# Side-chain replacements in a minibinder against a Bacillota guanylate cyclase

This site on a guanylate cyclase from Bacillota poses a mixed chemical problem. An exposed strand offers backbone hydrogen bonds, a helix and a loop beside it present nonpolar side chains, and charged residues lie around the edges. A binder has to cover the nonpolar surface without stranding polar groups away from water.

All the structures and effects described here come from computational prediction and scoring of the interface, not from measurement.

Target sequence, possibly a single domain: MIDIKKTDCNKKEDFYIFLDRSISALLRDESDWLANLCNTTALIWDMMADINWVGFYLYKEGQLVCGPFQGKPACTRINIGEGVCGTAALIRESVLVQDVHAFPGHIACDSASNSELVVPLTNGDRIIGVLDIDSPLFSRFDQDDRLGFEKIVETILKYLSIPEKY

Starting minibinder, 77 residues: RRRALEIADDGERLRVDQRAVDDDGRETLLAIIQIYLDDDNELRIDVEYIDPDFRFSDDKAAFLNTLGERFAARARQ

Backbone model:
């Protein structure tokens, strides 16, 4: 009977189901986009182990601009196509990086980060921004984390209404 | 049909997996790219696998080339 390892695999799926439900409950009765994104980062920060940054970069005037986040101060602006976040925005796909130091053009906003997961927020072909999660551990994020956060981004987008000008 | 890239370094090679998930939640592997220096210390960007119906966009192809060049620069130091 090898229950611990099988339970550990299932724990991430159950964790992301619970986190997604918690975020949905947080967002469903609030219409202010800034408050909702702030509270989303706070909830992820409170509930996830072994991360050192979580936040949004929002597409504005041709760049990603730092939005609500938890963690140490970060880069204010990121060009599309640069770094993990800029790459995810360019290709409009999640990018999962086991070692950020191997990534081309890695932007070392915090030298303590070693792995990173970035999930784009999109409406069709239009980039809205990215959700970026960093860890001081190598290989902290796997496909279960990616799928979990992709579902969470779907939930966020259900309630998100960012004005064209803000 | 959400696509994602996974990038891993195993010390000798940089592996890039192109994945997708469909509306039923089924994940498929669309491509595997291996980036490494060969025995002559020359950069290789090899397609180990690619789904016959999948093609990389020009933006992703350019990104993979940039990734390879930076991998080679680091590996040669």
């Amino acid at each position: 009977m090898i229950d611990i390892k099988k339970t550990d695999c299932n724990k991430k799926e159950d964790f992301y189901i619970f986190l997604d439900r918690s975020i949905s409950a947080l967002l469903r009765d609030e219409s202010d986009w800034l408050a909702n994104l702030c509270n989303t980062t706070a909830l992820i920060w409170d509930m996830m182990a072994d991360i050192n940054w979580v936040g949004f970069y929002l597409y504005k005037e041709g760049q990603l601009v730092c939005g609500p986040f938890q963690g140490k101060p970060a880069c204010t602006r990121i060009n599309i196509g640069e770094g993990v976040c800029g790459t995810a925005a360019l290709i409009r796909e999640s990018v999962l990086v086991q070692d950020v130091h191997a990534f081309p053009g890695h932007i070392a906003c915090d030298s303590a980060s070693n792995s990173e997961l970035v999930v784009p927020l999109t409406n069709g072909d239009r980039i809205i921004g990215v959700l970026d999660i960093d860890s001081p551990l190598f290989s902290r994020f796997d496909q279960d984390d990616r799928l979990g956060f992709e579902k969470i981004v779907e939930t966020i987008l259900k309630y998100l209404s960012i004005p064209e000008k803000y | 049909r959400r696509r994602a890239l996974e990038i891993a370094d195993d010390g000798e090679r940089l592996r890039v997996d192109q994945r997708a998930v469909d509306d039923d939640g089924r994940e498929t592997l669309l491509a595997i790219i291996q980036i490494y220096l060969d025995d002559d210390n020359e950069l290789r960007i090899d397609v180990e696998y690619i789904d016959p119906d999948f093609r990389f966009s020009d933006d992703k192809a350019a990104f993979l080339n940039t990734l390879g060049e930076r991998f080679a620069a680091r590996a040669r130091q």

The binder's first strand pairs with target Ser94, Leu96 and Gln98, while its helix lies across target Thr87, Leu90, Ile91 and the loop around Phe103. Each round alters the reference, meaning the best design so far.

## Round 1: arginine in place of Leu5

This replacement ranks far lower. Binder Leu5 rests against target Ile91 and makes backbone hydrogen bonds to Ser94 and Leu96. The arginine variant has no reliable predicted placement, plausibly because a charge is costly to bury beside the paired strands.

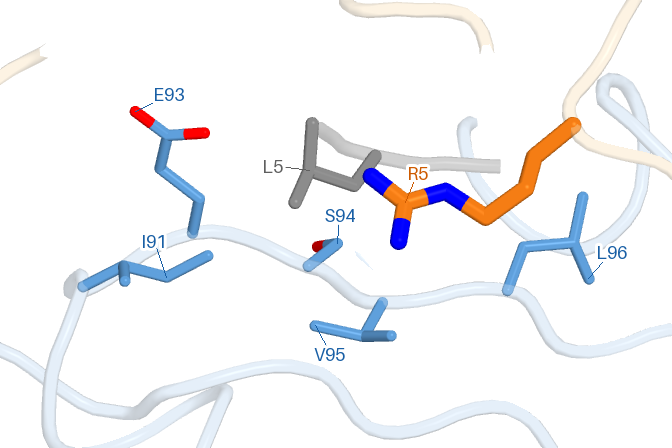
Arginine (orange) in place of Leu5 (gray), overlaid on the earlier pose, with target Ile91 and Glu93 to Leu96 in blue. Dashes in these pictures mark polar contacts in a single prediction; a bond that most other predictions lack is treated as absent in the text.

## Round 2: methionine in place of Arg19

Methionine brings a large predicted loss. Arg19, on the binder's second strand, lies against target Gln143, whereas methionine only grazes target Arg146. Binder Glu27 gains contact with target Leu147, but that apparently cannot compensate for removing a polar neighbour of the glutamine.

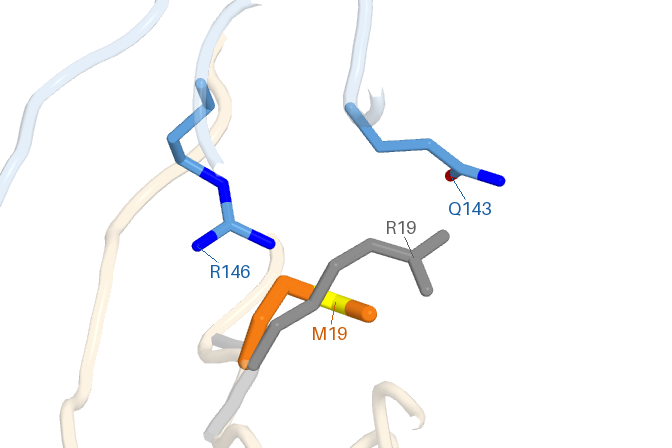
Methionine in place of Arg19, with target Gln143 and Arg146.

## Round 3: tyrosine in place of Leu14

The tyrosine variant ranks lower. Leu14, on the binder's second strand, just brushes target Ala102, while the larger ring covers Ala102, Phe103 and Pro104. Elsewhere, binder Ile7 gains target Val97, binder Phe63 trades target Phe103 for Leu90 and Ile91, and binder Asp59 loses Leu90. The added bulk may unsettle its neighbours' fit.

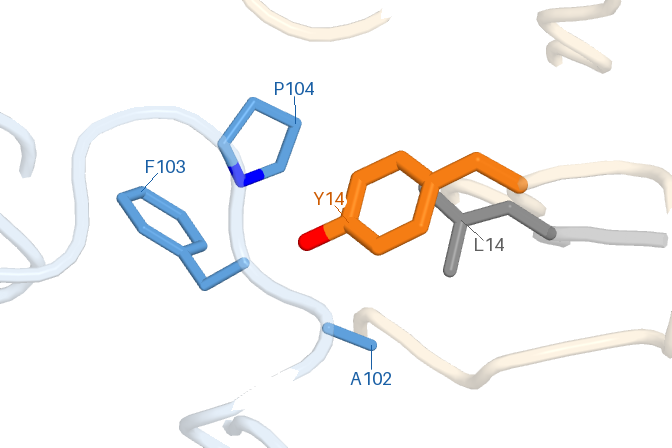
Tyrosine in place of Leu14, with target Ala102, Phe103 and Pro104.

## Round 4: leucine in place of Arg70

Leucine here is predicted to weaken binding. From the binder's helix, Arg70 spans target Pro104 and Gly105. Leucine reaches only Pro104, and binder Asp59 loses target Leu90. A long side chain with a polar tip probably suits this loop better.

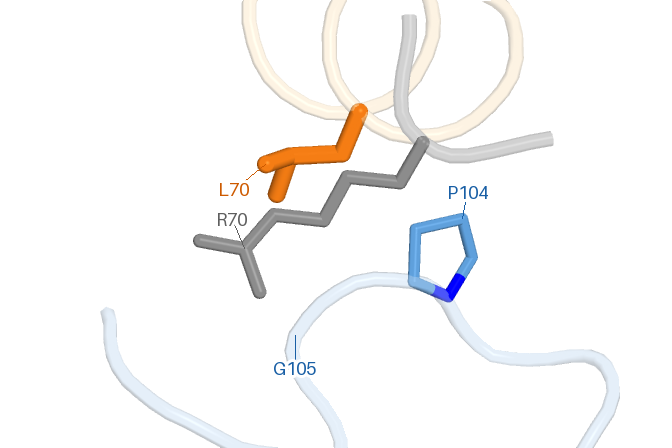
Leucine in place of Arg70, with target Pro104 and Gly105.

## Round 5: tryptophan in place of Asp59

This variant ranks far lower. Asp59, in the binder's helix, touches target Leu90. Tryptophan reaches both Leu90 and Ile91, but binder Lys60 loses its own contact with Ile91. The rigid ring may crowd the helix, although the contacts hardly explain so large a drop.

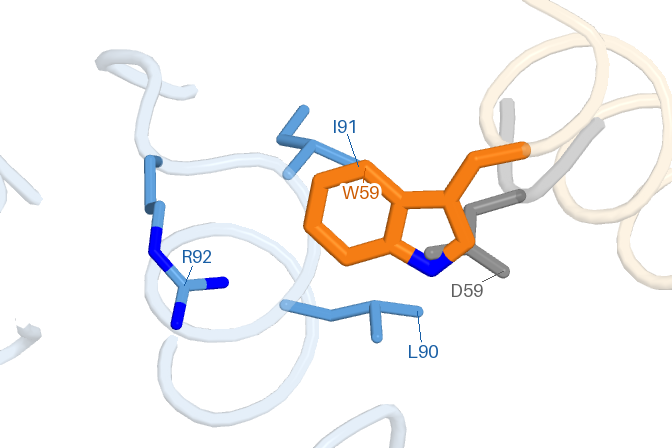
Tryptophan in place of Asp59, with target Leu90, Ile91 and Arg92.

## Round 6: arginine in place of Asp59

Arginine gives a predicted gain, and this variant becomes the reference. It keeps the contact with target Leu90, despite bringing a positive charge near target Arg92.

Along the binder's helix, Phe63 gains target Leu90, Arg70 hydrogen-bonds to the backbone of target Gly81, and Phe71 meets target Pro104. Binder Lys60 and Phe63 give up target Ile91 and Phe103, respectively. Longer than aspartate and more flexible than tryptophan, arginine may let the helix settle while its charged tip stays in water.

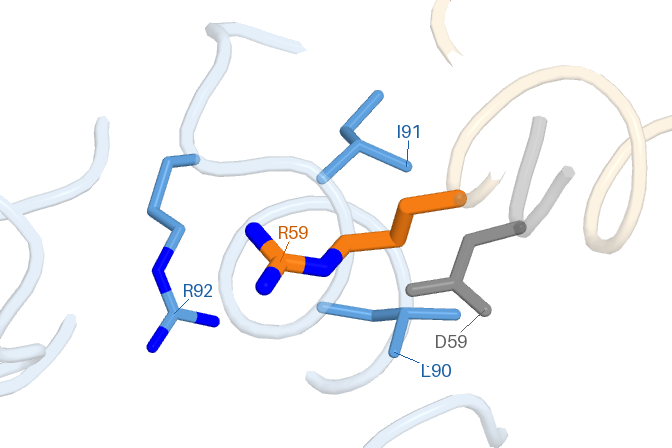
Arginine in place of Asp59, with target Leu90, Ile91 and Arg92.

## Round 7: tryptophan in place of Ile7

The result is a large predicted loss. Ile7, on the binder's first strand, pairs through its backbone with target Leu96 and Gln98 and leans on Phe103. With tryptophan, the complex cannot be modelled with confidence, suggesting that the ring is too big for this space.

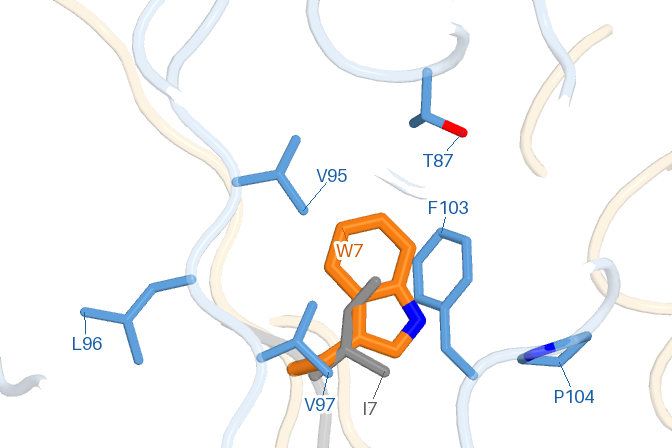
Tryptophan in place of Ile7, with target Thr87, Val95 to Val97, Phe103 and Pro104.

## Round 8: aspartate in place of Phe63

Aspartate is predicted to be very harmful. In the reference, binder Phe63 covers Thr87, Leu90 and Ile91 on a target helix. The variant yields no dependable pose. A small carboxylate would leave this largely nonpolar patch poorly covered and be expensive to take out of water.

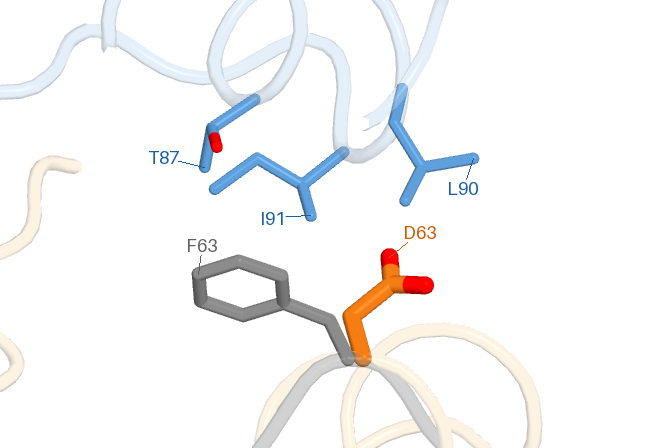
Aspartate in place of Phe63, overlaid on the earlier pose, with target Thr87, Leu90 and Ile91.

## Round 9: methionine in place of Ile7

Methionine ranks lower. It retains the backbone bonds to target Leu96 and Gln98 and the contact with Phe103, but binder Arg2 no longer rests against target Glu150. The local contacts do not explain the loss. Isoleucine's compact, branched shape may support the strand better than either flexible methionine or bulky tryptophan.

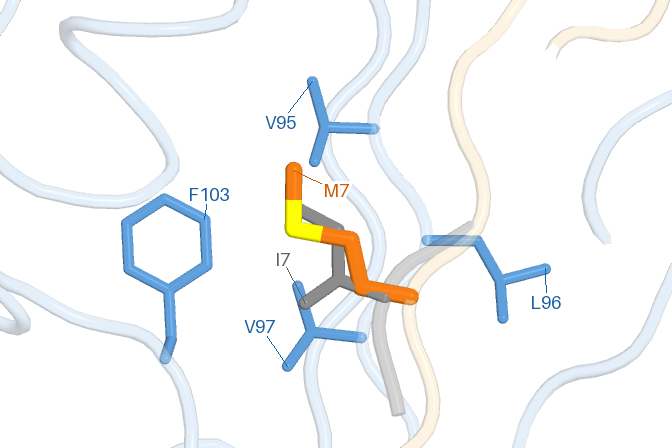
Methionine in place of Ile7, with target Val95 to Val97 and Phe103.

## Round 10: asparagine in place of Ala8, leucine in place of Gln18

Together these replacements rank far lower. Binder Ala8 sits against target Gln98, which asparagine only skims. On the binder's second strand, Gln18 hydrogen-bonds to target Glu93, while leucine finds no lasting partner. Binder Ile7 also loses its backbone bond to Gln98, and binder Arg19 leaves target Gln143. The strand pairing appears to fray, but either replacement could be responsible.

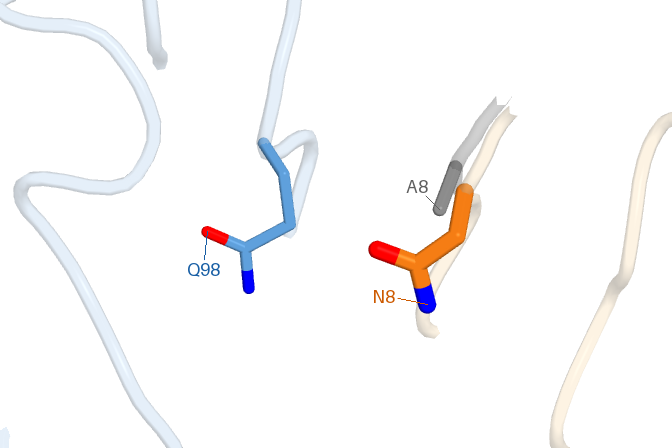
Asparagine in place of Ala8, with target Gln98.

## Round 11: lysine in place of Arg26, glutamine in place of Arg70

This pair is predicted to weaken binding. Position 26, on the binder's third strand, makes no consistent target contact with either side chain. Binder Gln70 keeps target Pro104 but lacks arginine's hydrogen bond to Gly81, and binder Phe63 and Phe71 lose target Leu90 and Pro104, respectively. Shortening position 70 is the likelier cause, in line with round 4, though it is not isolated here.

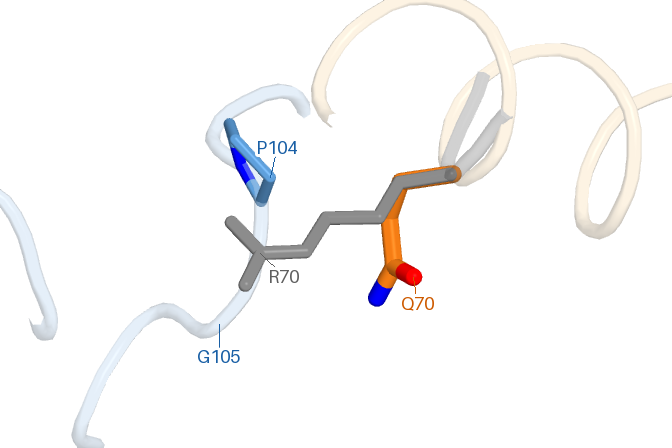
Glutamine in place of Arg70, with the old binder overlaid on the new pose beside target Pro104 and Gly105.

## Round 12: tryptophan in place of Arg74

The replacement brings a large predicted loss. Near the end of the binder's helix, Arg74 hydrogen-bonds to the backbone of target His101 and Ala102. No trustworthy pose emerges with tryptophan, which probably cannot reproduce arginine's reach and multiple hydrogen-bond donors.

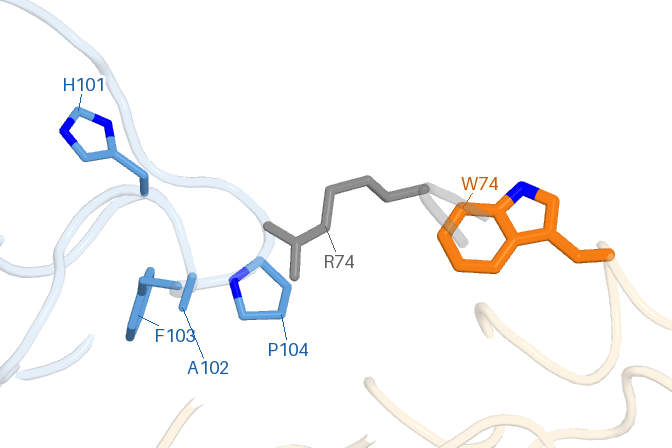
Tryptophan in place of Arg74, overlaid on the earlier pose, with target His101 to Pro104.

## Round 13: alanine in place of Glu27

Alanine is predicted to be helpful and joins Arg59 in the reference. Glu27, on the binder's third strand, touches target Gln143 and forms a salt bridge with Arg146. Alanine keeps only the Gln143 contact. However, the backbone of binder Arg2 now bonds to target Arg146, and binder Arg3 pairs with the backbone of target Ser94. Removing the salt bridge may free Arg146 to help seat the binder's first strand.

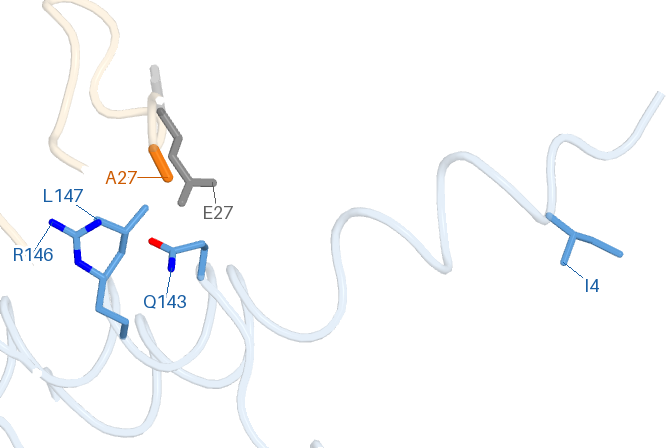
Alanine in place of Glu27, with target Gln143, Arg146 and Leu147.

## Round 14: valine in place of Leu5

Valine is predicted to be harmless, ranking about level, so the reference keeps leucine. It preserves the backbone bonds to target Ser94 and Leu96 and the contact with Ile91, and adds Val95. Binder Lys60 regains target Ile91 as binder Phe63 loses Leu90. Taken with round 1, this suggests that nonpolar character matters more here than exact shape.

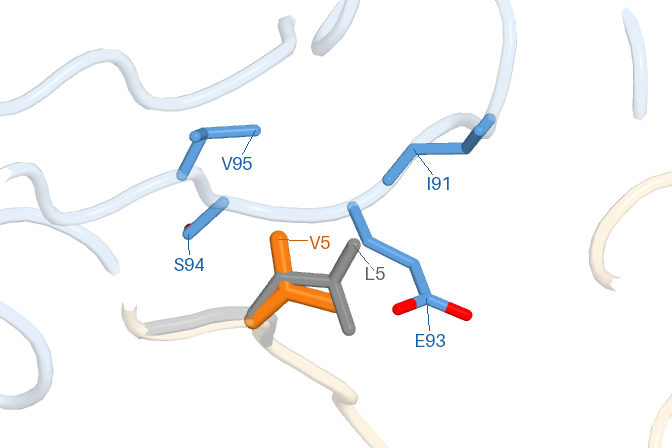
Valine in place of Leu5, with target Ile91, Glu93, Ser94 and Val95.

## Round 15: tyrosine in place of Ala4

Tyrosine ranks far lower. Like binder Ala4, it touches target Ser94 and Arg146, but its neighbours suffer. Binder Arg2 loses its backbone bond to target Arg146 and its packing against Glu150, and binder Arg3 unpairs from Ser94. The ring probably wedges this end of the strand away from the target.

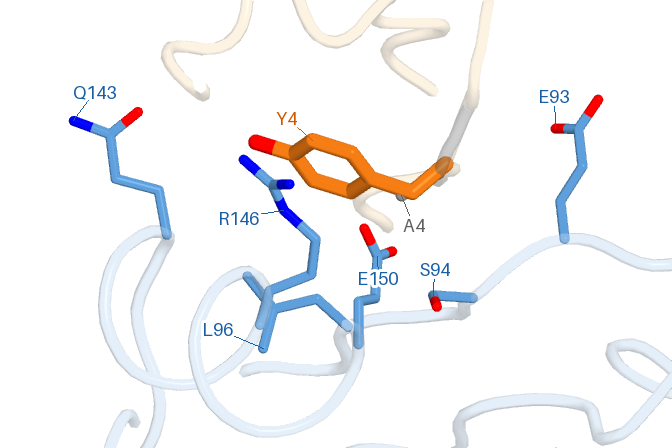
Tyrosine in place of Ala4, with target residues including Ser94, Arg146 and Glu150.

## Round 16: proline in place of Asp9, valine in place of Lys60

The pair is predicted to strengthen binding, and both replacements are carried forward. On the binder's first strand, Pro9 keeps aspartate's contact with target Ala102 and adds Asp99. In the helix, Val60 exchanges lysine's salt bridge to target Glu93 for nonpolar contact with Ile91.

Binder Arg59 gains target Ile91 and Arg92, and binder Phe63 shifts from target Leu90 to Phe103. Binder Leu67 loses Phe103, and binder Glu6 loses its hydrogen bond to target Gln143. Removing a negative charge near Asp99 and covering Ile91 could both help, but their contributions cannot be separated.

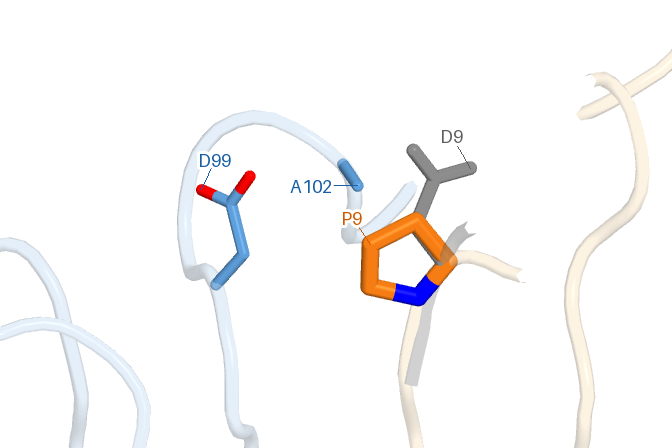
Proline in place of Asp9, with target Asp99 and Ala102.

## The resulting design

The best design overall carries Pro9, Ala27, Arg59 and Val60 and ranks far higher than the start. In its confidently predicted interface, binder Arg59 also forms a salt bridge with target Asp125, which may offset the nearby charge of target Arg92.

Final sequence: RRRALEIAPDGERLRVDQRAVDDDGRATLLAIIQIYLDDDNELRIDVEYIDPDFRFSDRVAAFLNTLGERFAARARQ

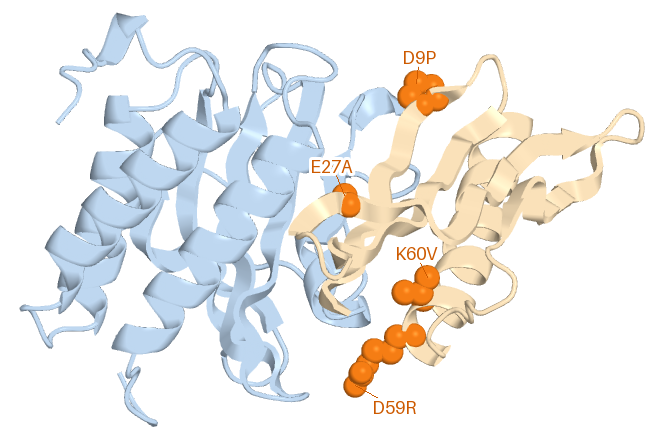
The whole final complex, with the target pale blue, the binder pale orange and side chains that differ from the start as orange spheres.

## What this target wants from a binder

The predictions favor a binder strand paired closely with target Ser94, Leu96 and Gln98. That strand does best with a small residue at position 4, leucine or valine at 5, and isoleucine at 7. Ala8 with Gln18, and Pro9 with Val60, are supported only as pairs. On the binder's neighbouring strands, leucine is preferred at 14, arginine at 19 and alanine at 27.

On the binder's helix, the predictions favor phenylalanine at 63 over the target's nonpolar patch, flexible arginine at 59 at its edge, and arginines at 70 and 74 to reach the backbone of the target's loops.

They argue against charge at binder positions 5 and 63, and against large aromatic rings at 4, 7, 14, 59 and 74. An extra contact or salt bridge appears worthwhile only if the strand pairing and helix packing around it hold up.